Engineer: The target is a DUF721 domain-containing protein from Gammaproteobacteria.

Target sequence: MSNNKPKSLSELLSSPKSQIGQLAARARAKVALTDHIRKGLAPDLAAELINCTLQDDGTLVIRASSPEWATRLRFDSERLLELGRQRHPGATQVKVKVAHPGY

Starting nanobody: QVQLVESGGGLVQTGDSLRLSCAASGRTFSTYIVGWFRQAPGKERELVAAINRSGSLTYYADFAKGRFTISRDNAKNMLYLRMSSLKPEDTAVYYCAAADGLKRSIFSLRPDYWGQGTQVTVSS

Predicted complex (target, then binder):
Amino acid sequence: MSNNKPKSLSELLSSPKSQIGQLAARARAKVALTDHIRKGLAPDLAAELINCTLQDDGTLVIRASSPEWATRLRFDSERLLELGRQRHPGATQVKVKVAHPGY
Amino acid sequence: QVQLVESGGGLVQTGDSLRLSCAASGRTFSTYIVGWFRQAPGKERELVAAINRSGSLTYYADFAKGRFTISRDNAKNMLYLRMSSLKPEDTAVYYCAAADGLKRSIFSLRPDYWGQGTQVTVSS
Repeated sequence: MSNNKPKSLSELLSSPKSQIGQLAARARAKVALTDHIRKGLAPDLAAELINCTLQDDGTLVIRASSPEWATRLRFDSERLLELGRQRHPGATQVKVKVAHPGY
Repeated sequence: QVQLVESGGGLVQTGDSLRLSCAASGRTFSTYIVGWFRQAPGKERELVAAINRSGSLTYYADFAKGRFTISRDNAKNMLYLRMSSLKPEDTAVYYCAAADGLKRSIFSLRPDYWGQGTQVTVSS
């Protein structure tokens, strides 16, 4: 038998080298980043922030529940960037978008 | 905390222009998102316009779009509202307001800090 046995789903999800493990790590990082940024905002803004991701180019993407809430979140882009840099010092800019309809 | 003092209100006629000023003192003005609210007799306060910390983004209520211009000067700790094409329905007490973003946003009806207000009266 080869020394390259398939890993269990648990091992794949925990491994930073597998494609599935990398997807799981990105999902965990997205939740952690989103929670961190929400905690630094006024509650009304935090409630309408759906999720946050950091792109490879250093862009912090903030997704809002509606166009109106995207406008309101953009008002605090300087703070959003500051909060994002607390977790990811390489963040360079913020873009605020509306989250896609649906789940 | 920040202290806010409005000025520039008065009695004007329909179609006139007026510039309101808000002088800020205390903590650093540039750390606040700021805006103007108004309250007509018997009505609730309503947001007129807001401007972000750097002054790069503005918001206007529908009734203010195209007629009012908000601006700020962080070096002088000043907030302004230029109002043009004034109508009798613009008659109200105008309040300067500030929010630091930690407790409440400027878009709530209860920002953290308020001025005493300045009266604007627009006659027919």

Analyst: All structures and binding outcomes here are computed predictions, not measurements.

Engineer: Numbering each chain sequentially, the first design makes L57H in CDR2 and S108R in CDR3. L57 rests against the target's R74 and F75, and S108 grazes its D44. What happens?

Analyst: The design ranks worse and is dropped. It has no reliable modelled placement, so the new contacts are unknown and neither substitution can be singled out.

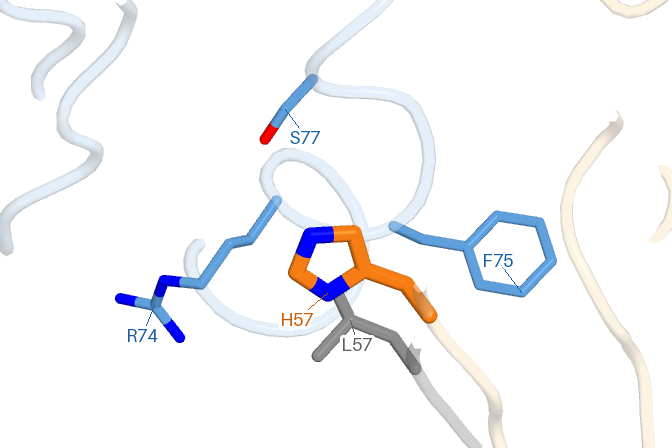
L57H beside target R74, F75 and S77, with the old side chain gray, the new one orange and target residues blue. These views use one predicted model apiece and draw its polar contacts as dashes; some don't hold up in repeat predictions, and the text doesn't count them.

Engineer: What about I51T with S105K? In CDR2, I51 brushes target F75, while S105 in CDR3 hydrogen-bonds to target D44 and lies against L45.

Analyst: That is predicted to weaken binding greatly, and the docking becomes uncertain. Lysine may bring positive charge too near the target's R72, though shrinking I51 could also matter.

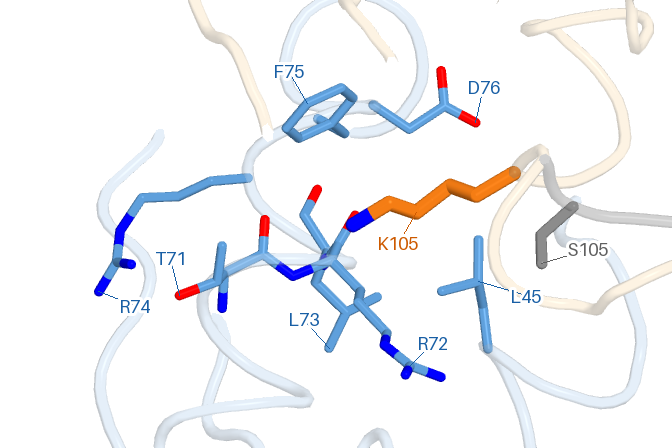
S105K, laid onto the parent's pose, with target residues including L45, R72 and F75.

Engineer: R53 in CDR2 forms a salt bridge with target D76. How does R53E fare?

Analyst: It is expected to reduce affinity. No dependable pose emerges, but the likely reason is charge: glutamate gives up the bridge and faces the acidic D76 and E78 of the target.

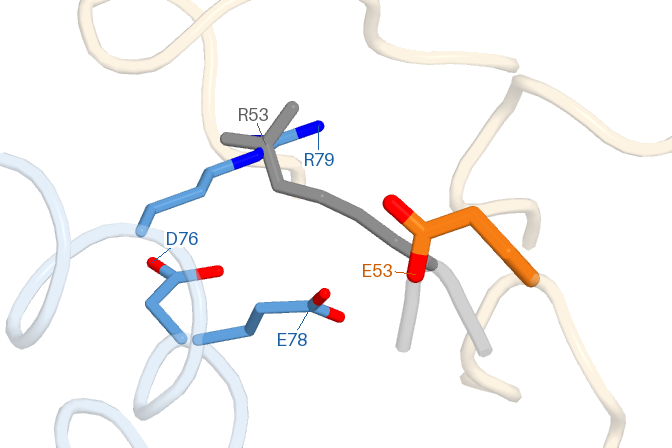
R53E with target D76, E78 and R79.

Engineer: And A99V with K103R, both in CDR3? A99 has no stable target contact, and K103 only skims target A42 and P43.

Analyst: The modelled interaction gets stronger, and this becomes the parent. V99 still makes no steady contact and R103 skims the same residues, so the contacts don't explain the gain.

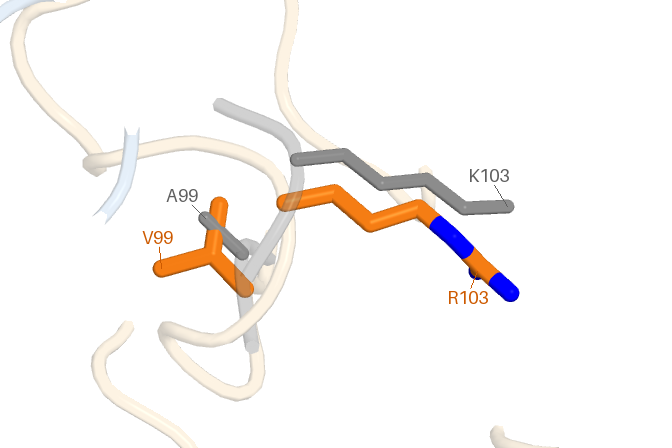
K103R and A99V, with no target residue close enough to draw.

Engineer: Next come L102R and S105D in CDR3. L102 lightly meets target L41, A42 and R79, and S105 has its hydrogen bond to D44 and its contact with L45.

Analyst: This is expected to enhance affinity, and both substitutions are carried forward. D105 keeps L45 and trades the hydrogen bond for a salt bridge with target R72, a plausible source of the gain, though this pair can't prove it. R102 adds glancing contacts with target G40 and P43. Elsewhere, the binder's R53 settles against target R79 despite their like charges, S54 gains a backbone hydrogen bond to target E78, and L57 leaves target R74.

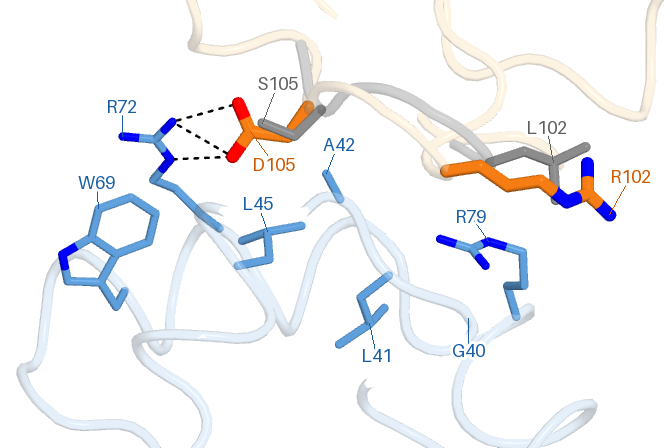
S105D and L102R with target residues including A42, L45, R72 and R79.

Engineer: What do I51F and G101R do? I51 is at the edge of target F75, and G101 in CDR3 makes a backbone-to-backbone hydrogen bond with target A42.

Analyst: The design ranks far worse, with no trustworthy pose. Glycine may let the loop approach closely enough for that bond, leaving little room for arginine. A bulky ring at 51 could also disturb the nanobody's own packing.

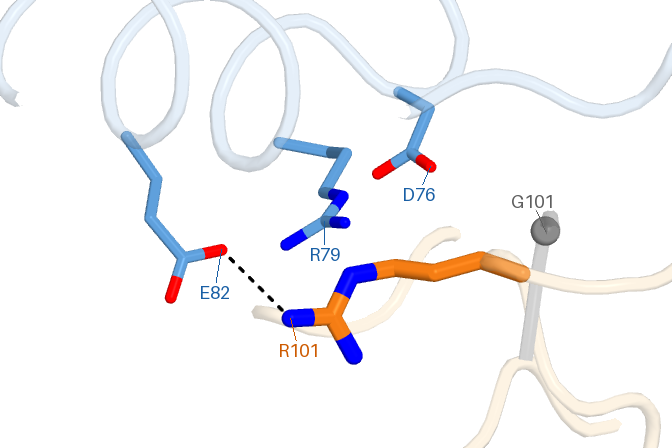
G101R with target D76, R79 and E82.

Engineer: L109 in CDR3 has no lasting contact with the target. What does L109G do?

Analyst: Predicted binding is essentially unchanged, so the parent stays. G109 is also out of contact, suggesting that this side chain matters little to the interface. The binder's R53 gains contact with target E78 and a salt bridge to E82, L57 regains target R74, and I106 loses target F75, with no net benefit.

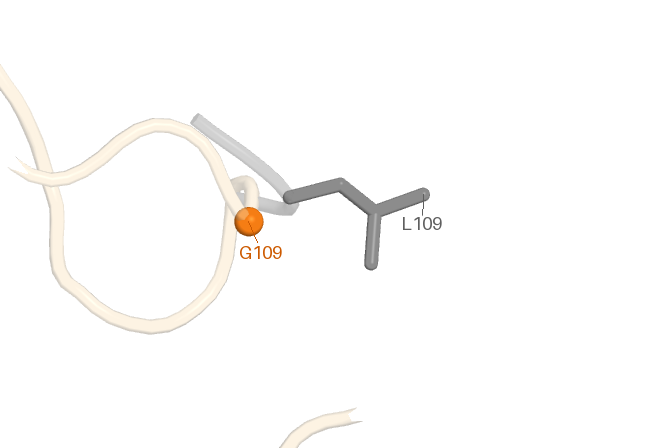
L109G, with no target residue near enough to show.

Engineer: Suppose R104Y is combined with D105S. R104 in CDR3 just reaches target A42, and D105 touches L45 and bridges to R72.

Analyst: The modelled interaction gets weaker. Y104 makes the same faint contact, while S105 keeps L45 and returns to hydrogen bonding with target D44. The binder's R53 also leaves target R79. I suspect the lost salt bridge to R72.

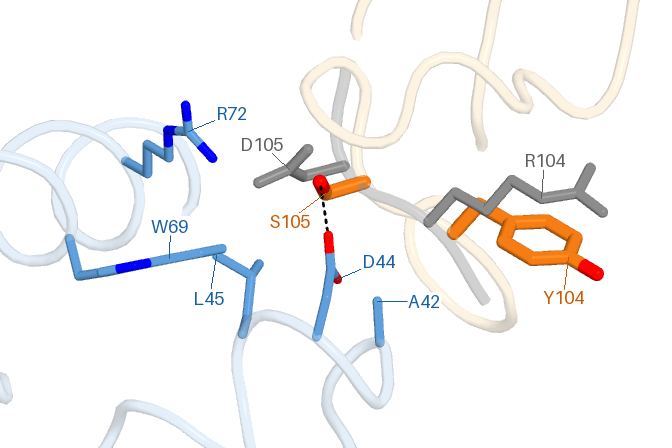
D105S and R104Y with target A42, D44, L45, W69 and R72.

Engineer: How about N52E and L57Y? Both original CDR2 residues sit against target F75.

Analyst: This is expected to be a much weaker binder, and its position on the target is unresolved. Two larger side chains may crowd F75, or the glutamate may be repelled by the target's E78.

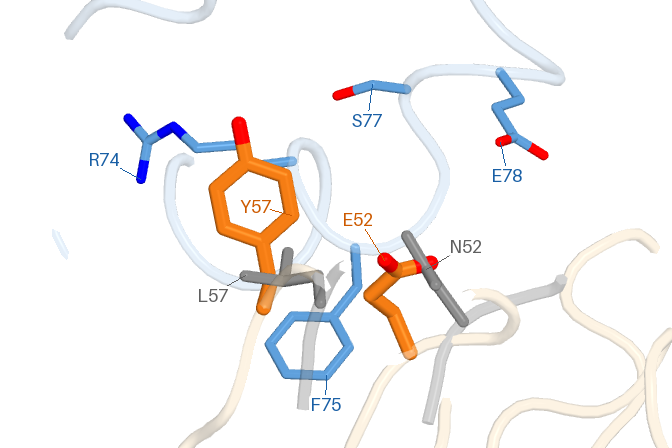
L57Y and N52E with target R74, F75, S77 and E78.

Engineer: Then take L57D with I106Y. L57 and the CDR3 residue I106 both contact target F75.

Analyst: The pair is predicted to weaken binding sharply, and the model can't place the nanobody with confidence. Two neighbours of the same ring change together, so this design alone doesn't tell us which is responsible.

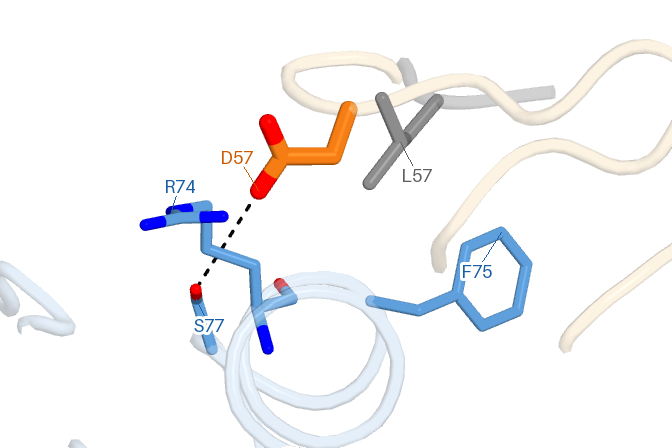
L57D with target R74, F75 and S77.

Engineer: What about F107Y and S108G in CDR3? F107 nestles against target R72 and F75, and S108 now grazes R72.

Analyst: It ranks far worse, again without a reliable pose. Tyrosine's extra hydroxyl may fit poorly in a snug site, or glycine may make the loop too flexible.

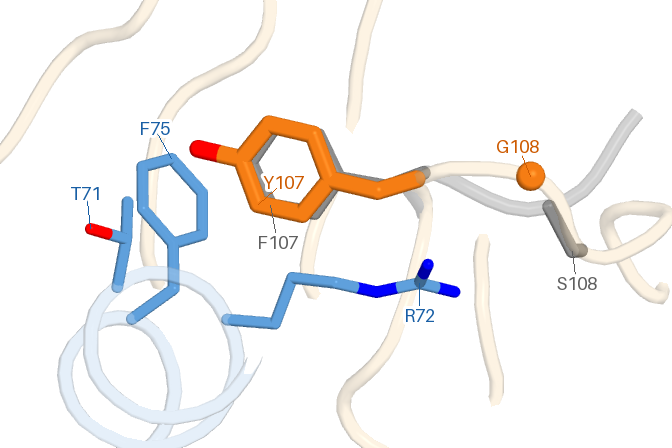
F107Y and S108G, laid onto the parent's pose, with target T71, R72 and F75.

Engineer: And R104Y alone, where the arginine has only that faint contact with target A42?

Analyst: It is expected to enhance affinity and gives us a new parent. Y104 still only brushes A42, so the contacts offer no explanation. The comparison is useful, though: adding D105S to this substitution ranks worse on the same background, which isolates the value of the aspartate.

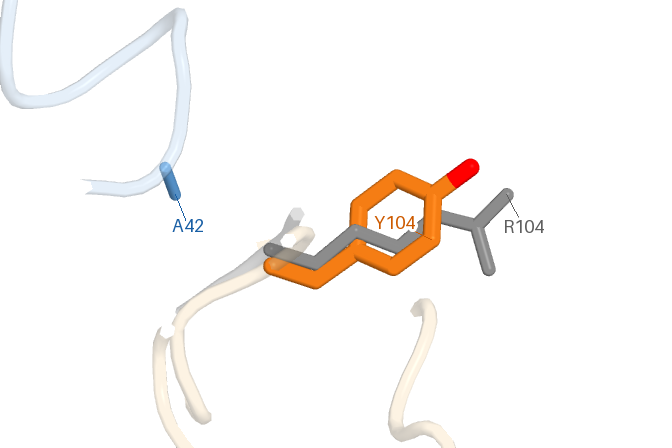
R104Y with target A42.

Engineer: Now consider Y59R and F107M. Y59 in CDR2 leans on target F75, and F107 on both R72 and F75.

Analyst: The modelled interaction gets weaker. R59 and M107 keep the same partners, so the difference may lie in fit. Flexible chains probably cover F75 less well than flat aromatic rings, though either substitution could account for the loss.

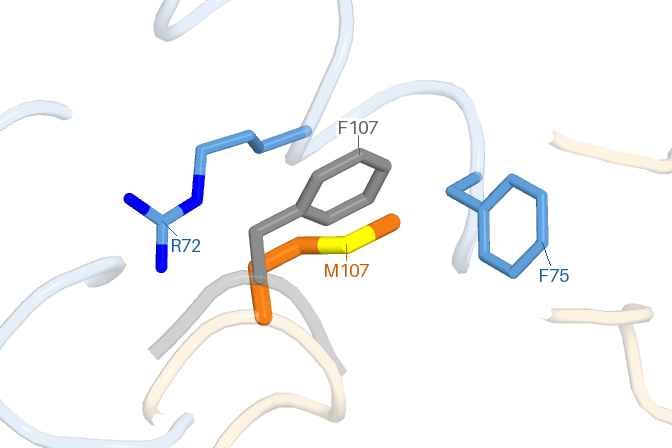
F107M with target R72 and F75.

Engineer: What follows from T58I with D105S? T58 in CDR2 has marginal contact with target F75, and D105 holds L45 and R72.

Analyst: A large reduction in affinity is expected. I58 remains marginal, and S105 again swaps the R72 bridge for a hydrogen bond to target D44. The binder's R53 loses target R79, and S54 loses its backbone hydrogen bond to E78. That fits the earlier cost of removing the aspartate, and T58I may add to it.

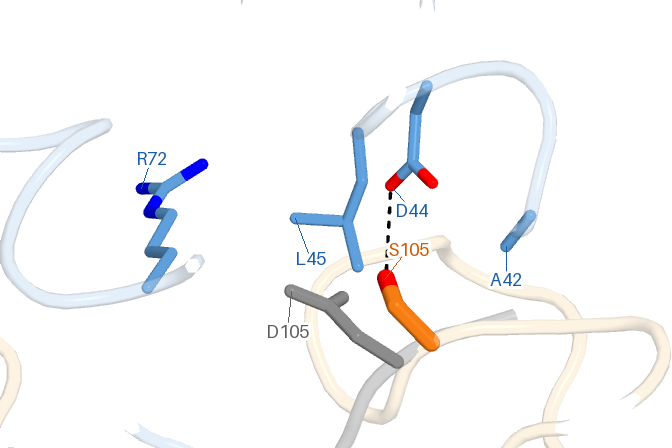
D105S with target A42, D44, L45 and R72.

Engineer: How do R103W and F107D fare? R103 skims target A42 and P43, and F107 lies against R72 and F75.

Analyst: The design ranks far worse and has no convincing pose. Although aspartate could in principle pair with R72, it lacks the broad nonpolar face that probably suits F75. The bulky tryptophan may contribute too.

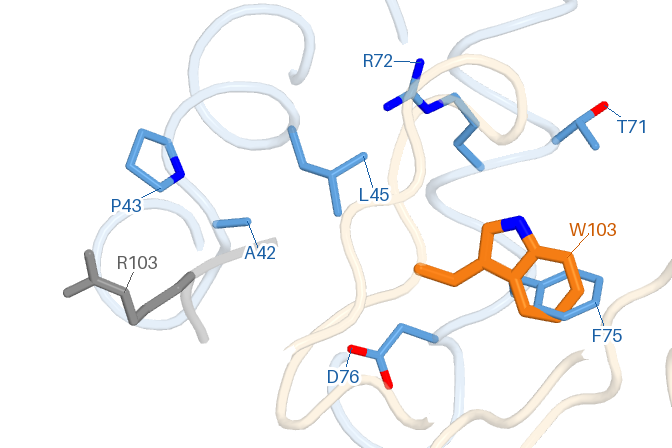
R103W, laid onto the parent's pose, with target residues including A42, P43 and F75.

Engineer: What if F107W comes with Y104R? F107 has those same partners, and Y104 brushes target A42.

Analyst: This is expected to be a weaker binder. W107 keeps R72 and F75 and also reaches target T71, while R104 still brushes A42. Since Y104R undoes a favorable substitution, the tryptophan may not be at fault, but its extra contact doesn't make up the loss.

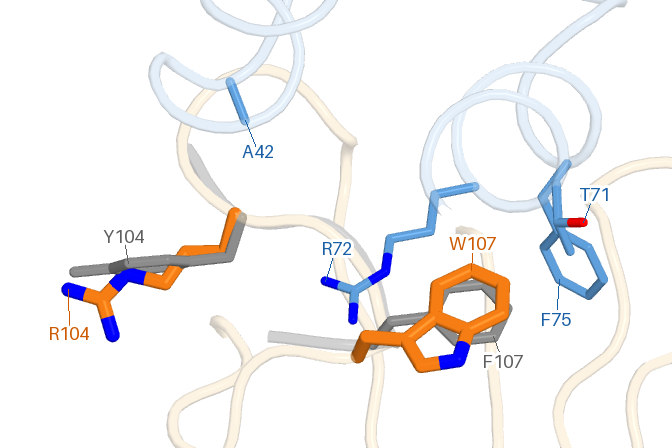
F107W and Y104R with target A42, T71, R72 and F75.

Engineer: And I51L with R103Y? I51 is only lightly in touch with target F75, as R103 is with A42 and P43.

Analyst: They are predicted to weaken binding substantially. Both new residues keep those light contacts, and the binder's R53 stops resting on target R79, which hardly explains so large a drop. One or both positions may help shape the loops.

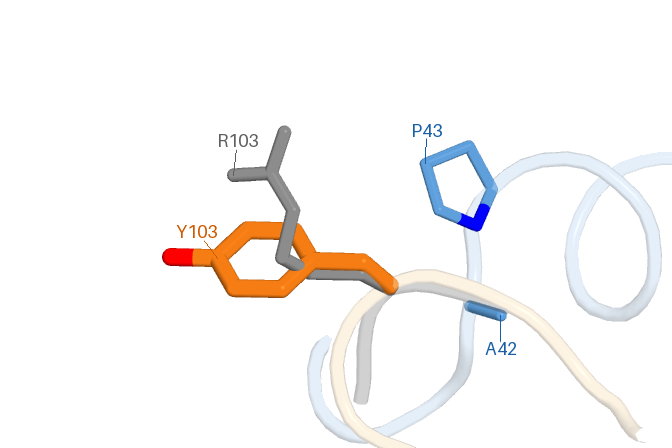
R103Y with target A42 and P43.

Engineer: What happens with N52D and D105S? N52 adjoins target F75, and D105 contacts L45 and bridges to R72.

Analyst: The modelled interaction gets much weaker. The pose shifts, and although D52 stays on F75, S105 has no steady contact. The binder's I33 loses target D76, and R53 moves its salt bridge from D76 to E78 and away from R79. Losing the R72 anchor while adding negative charge near the target's acidic residues may displace the nanobody.

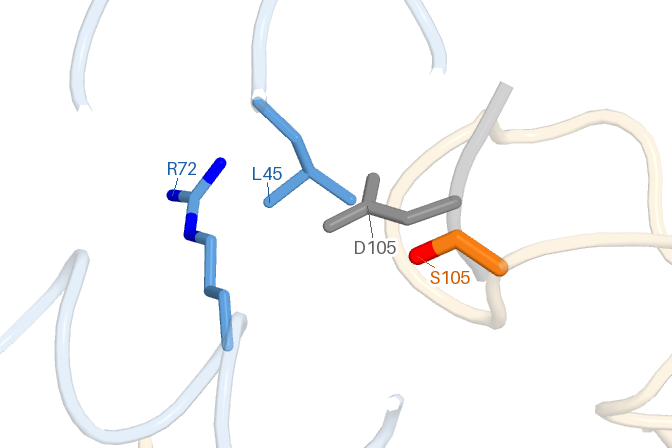
D105S with target L45 and R72.

Engineer: How about L57D with P111A? L57 rests on target F75, and P111 in CDR3 has no regular target contact.

Analyst: This ranks better and becomes the parent. D57 still contacts F75, A111 has no steady contact, and the binder's I106 loses F75. These contacts don't explain the gain or assign it to either substitution. Position 57 evidently need not be hydrophobic, which casts suspicion on I106Y in the earlier L57D design, although the backgrounds differ.

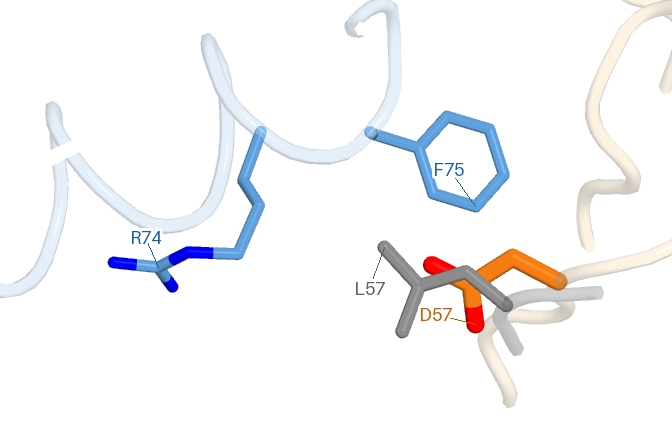
L57D with target R74 and F75.

Engineer: Which design is best overall?

Analyst: That one, which carries L57D, A99V, L102R, K103R, R104Y, S105D and P111A. It ranks far better than the start and has a confidently predicted interface.

Final nanobody: QVQLVESGGGLVQTGDSLRLSCAASGRTFSTYIVGWFRQAPGKERELVAAINRSGSDTYYADFAKGRFTISRDNAKNMLYLRMSSLKPEDTAVYYCAAVDGRRYDIFSLRADYWGQGTQVTVSS

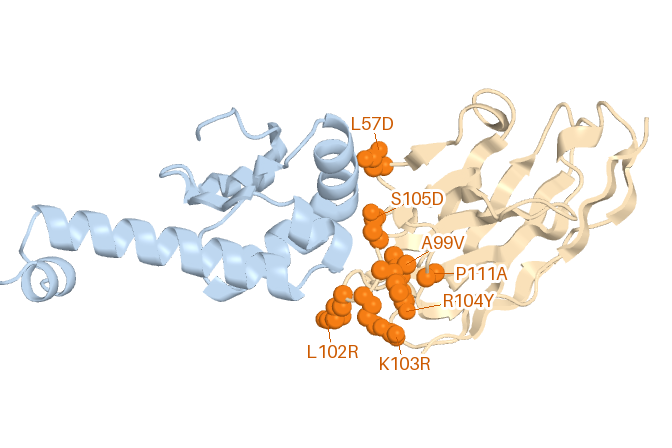
The whole final complex, with the target pale blue, the binder pale orange and side chains that differ from the start as orange spheres.

Engineer: So what does this target want from a binder?

Analyst: The predictions favor close cover of its helical residue F75, supplied by the binder's I33, A50, N52, D57 and F107. Phenylalanine is the best-supported choice at 107, although its replacements all come with other substitutions.

Around that ring, they favor complementary charges: aspartate at binder position 105 for target R72, also touching L45, and arginine at 53 for target D76. The binder's S54 hydrogen-bonds to target E78, and G101 pairs backbones with the target's loop residue A42. At the rim, tyrosine at 104 ranks better than arginine for reasons the contacts don't reveal.

The clearest things to avoid are glutamate at binder position 53 and a return to serine at 105. On evidence from paired substitutions only, the predictions also argue against lysine at 105, acidic residues at 52, aromatic residues at 103, bulk at 101 or 106, and replacing I51.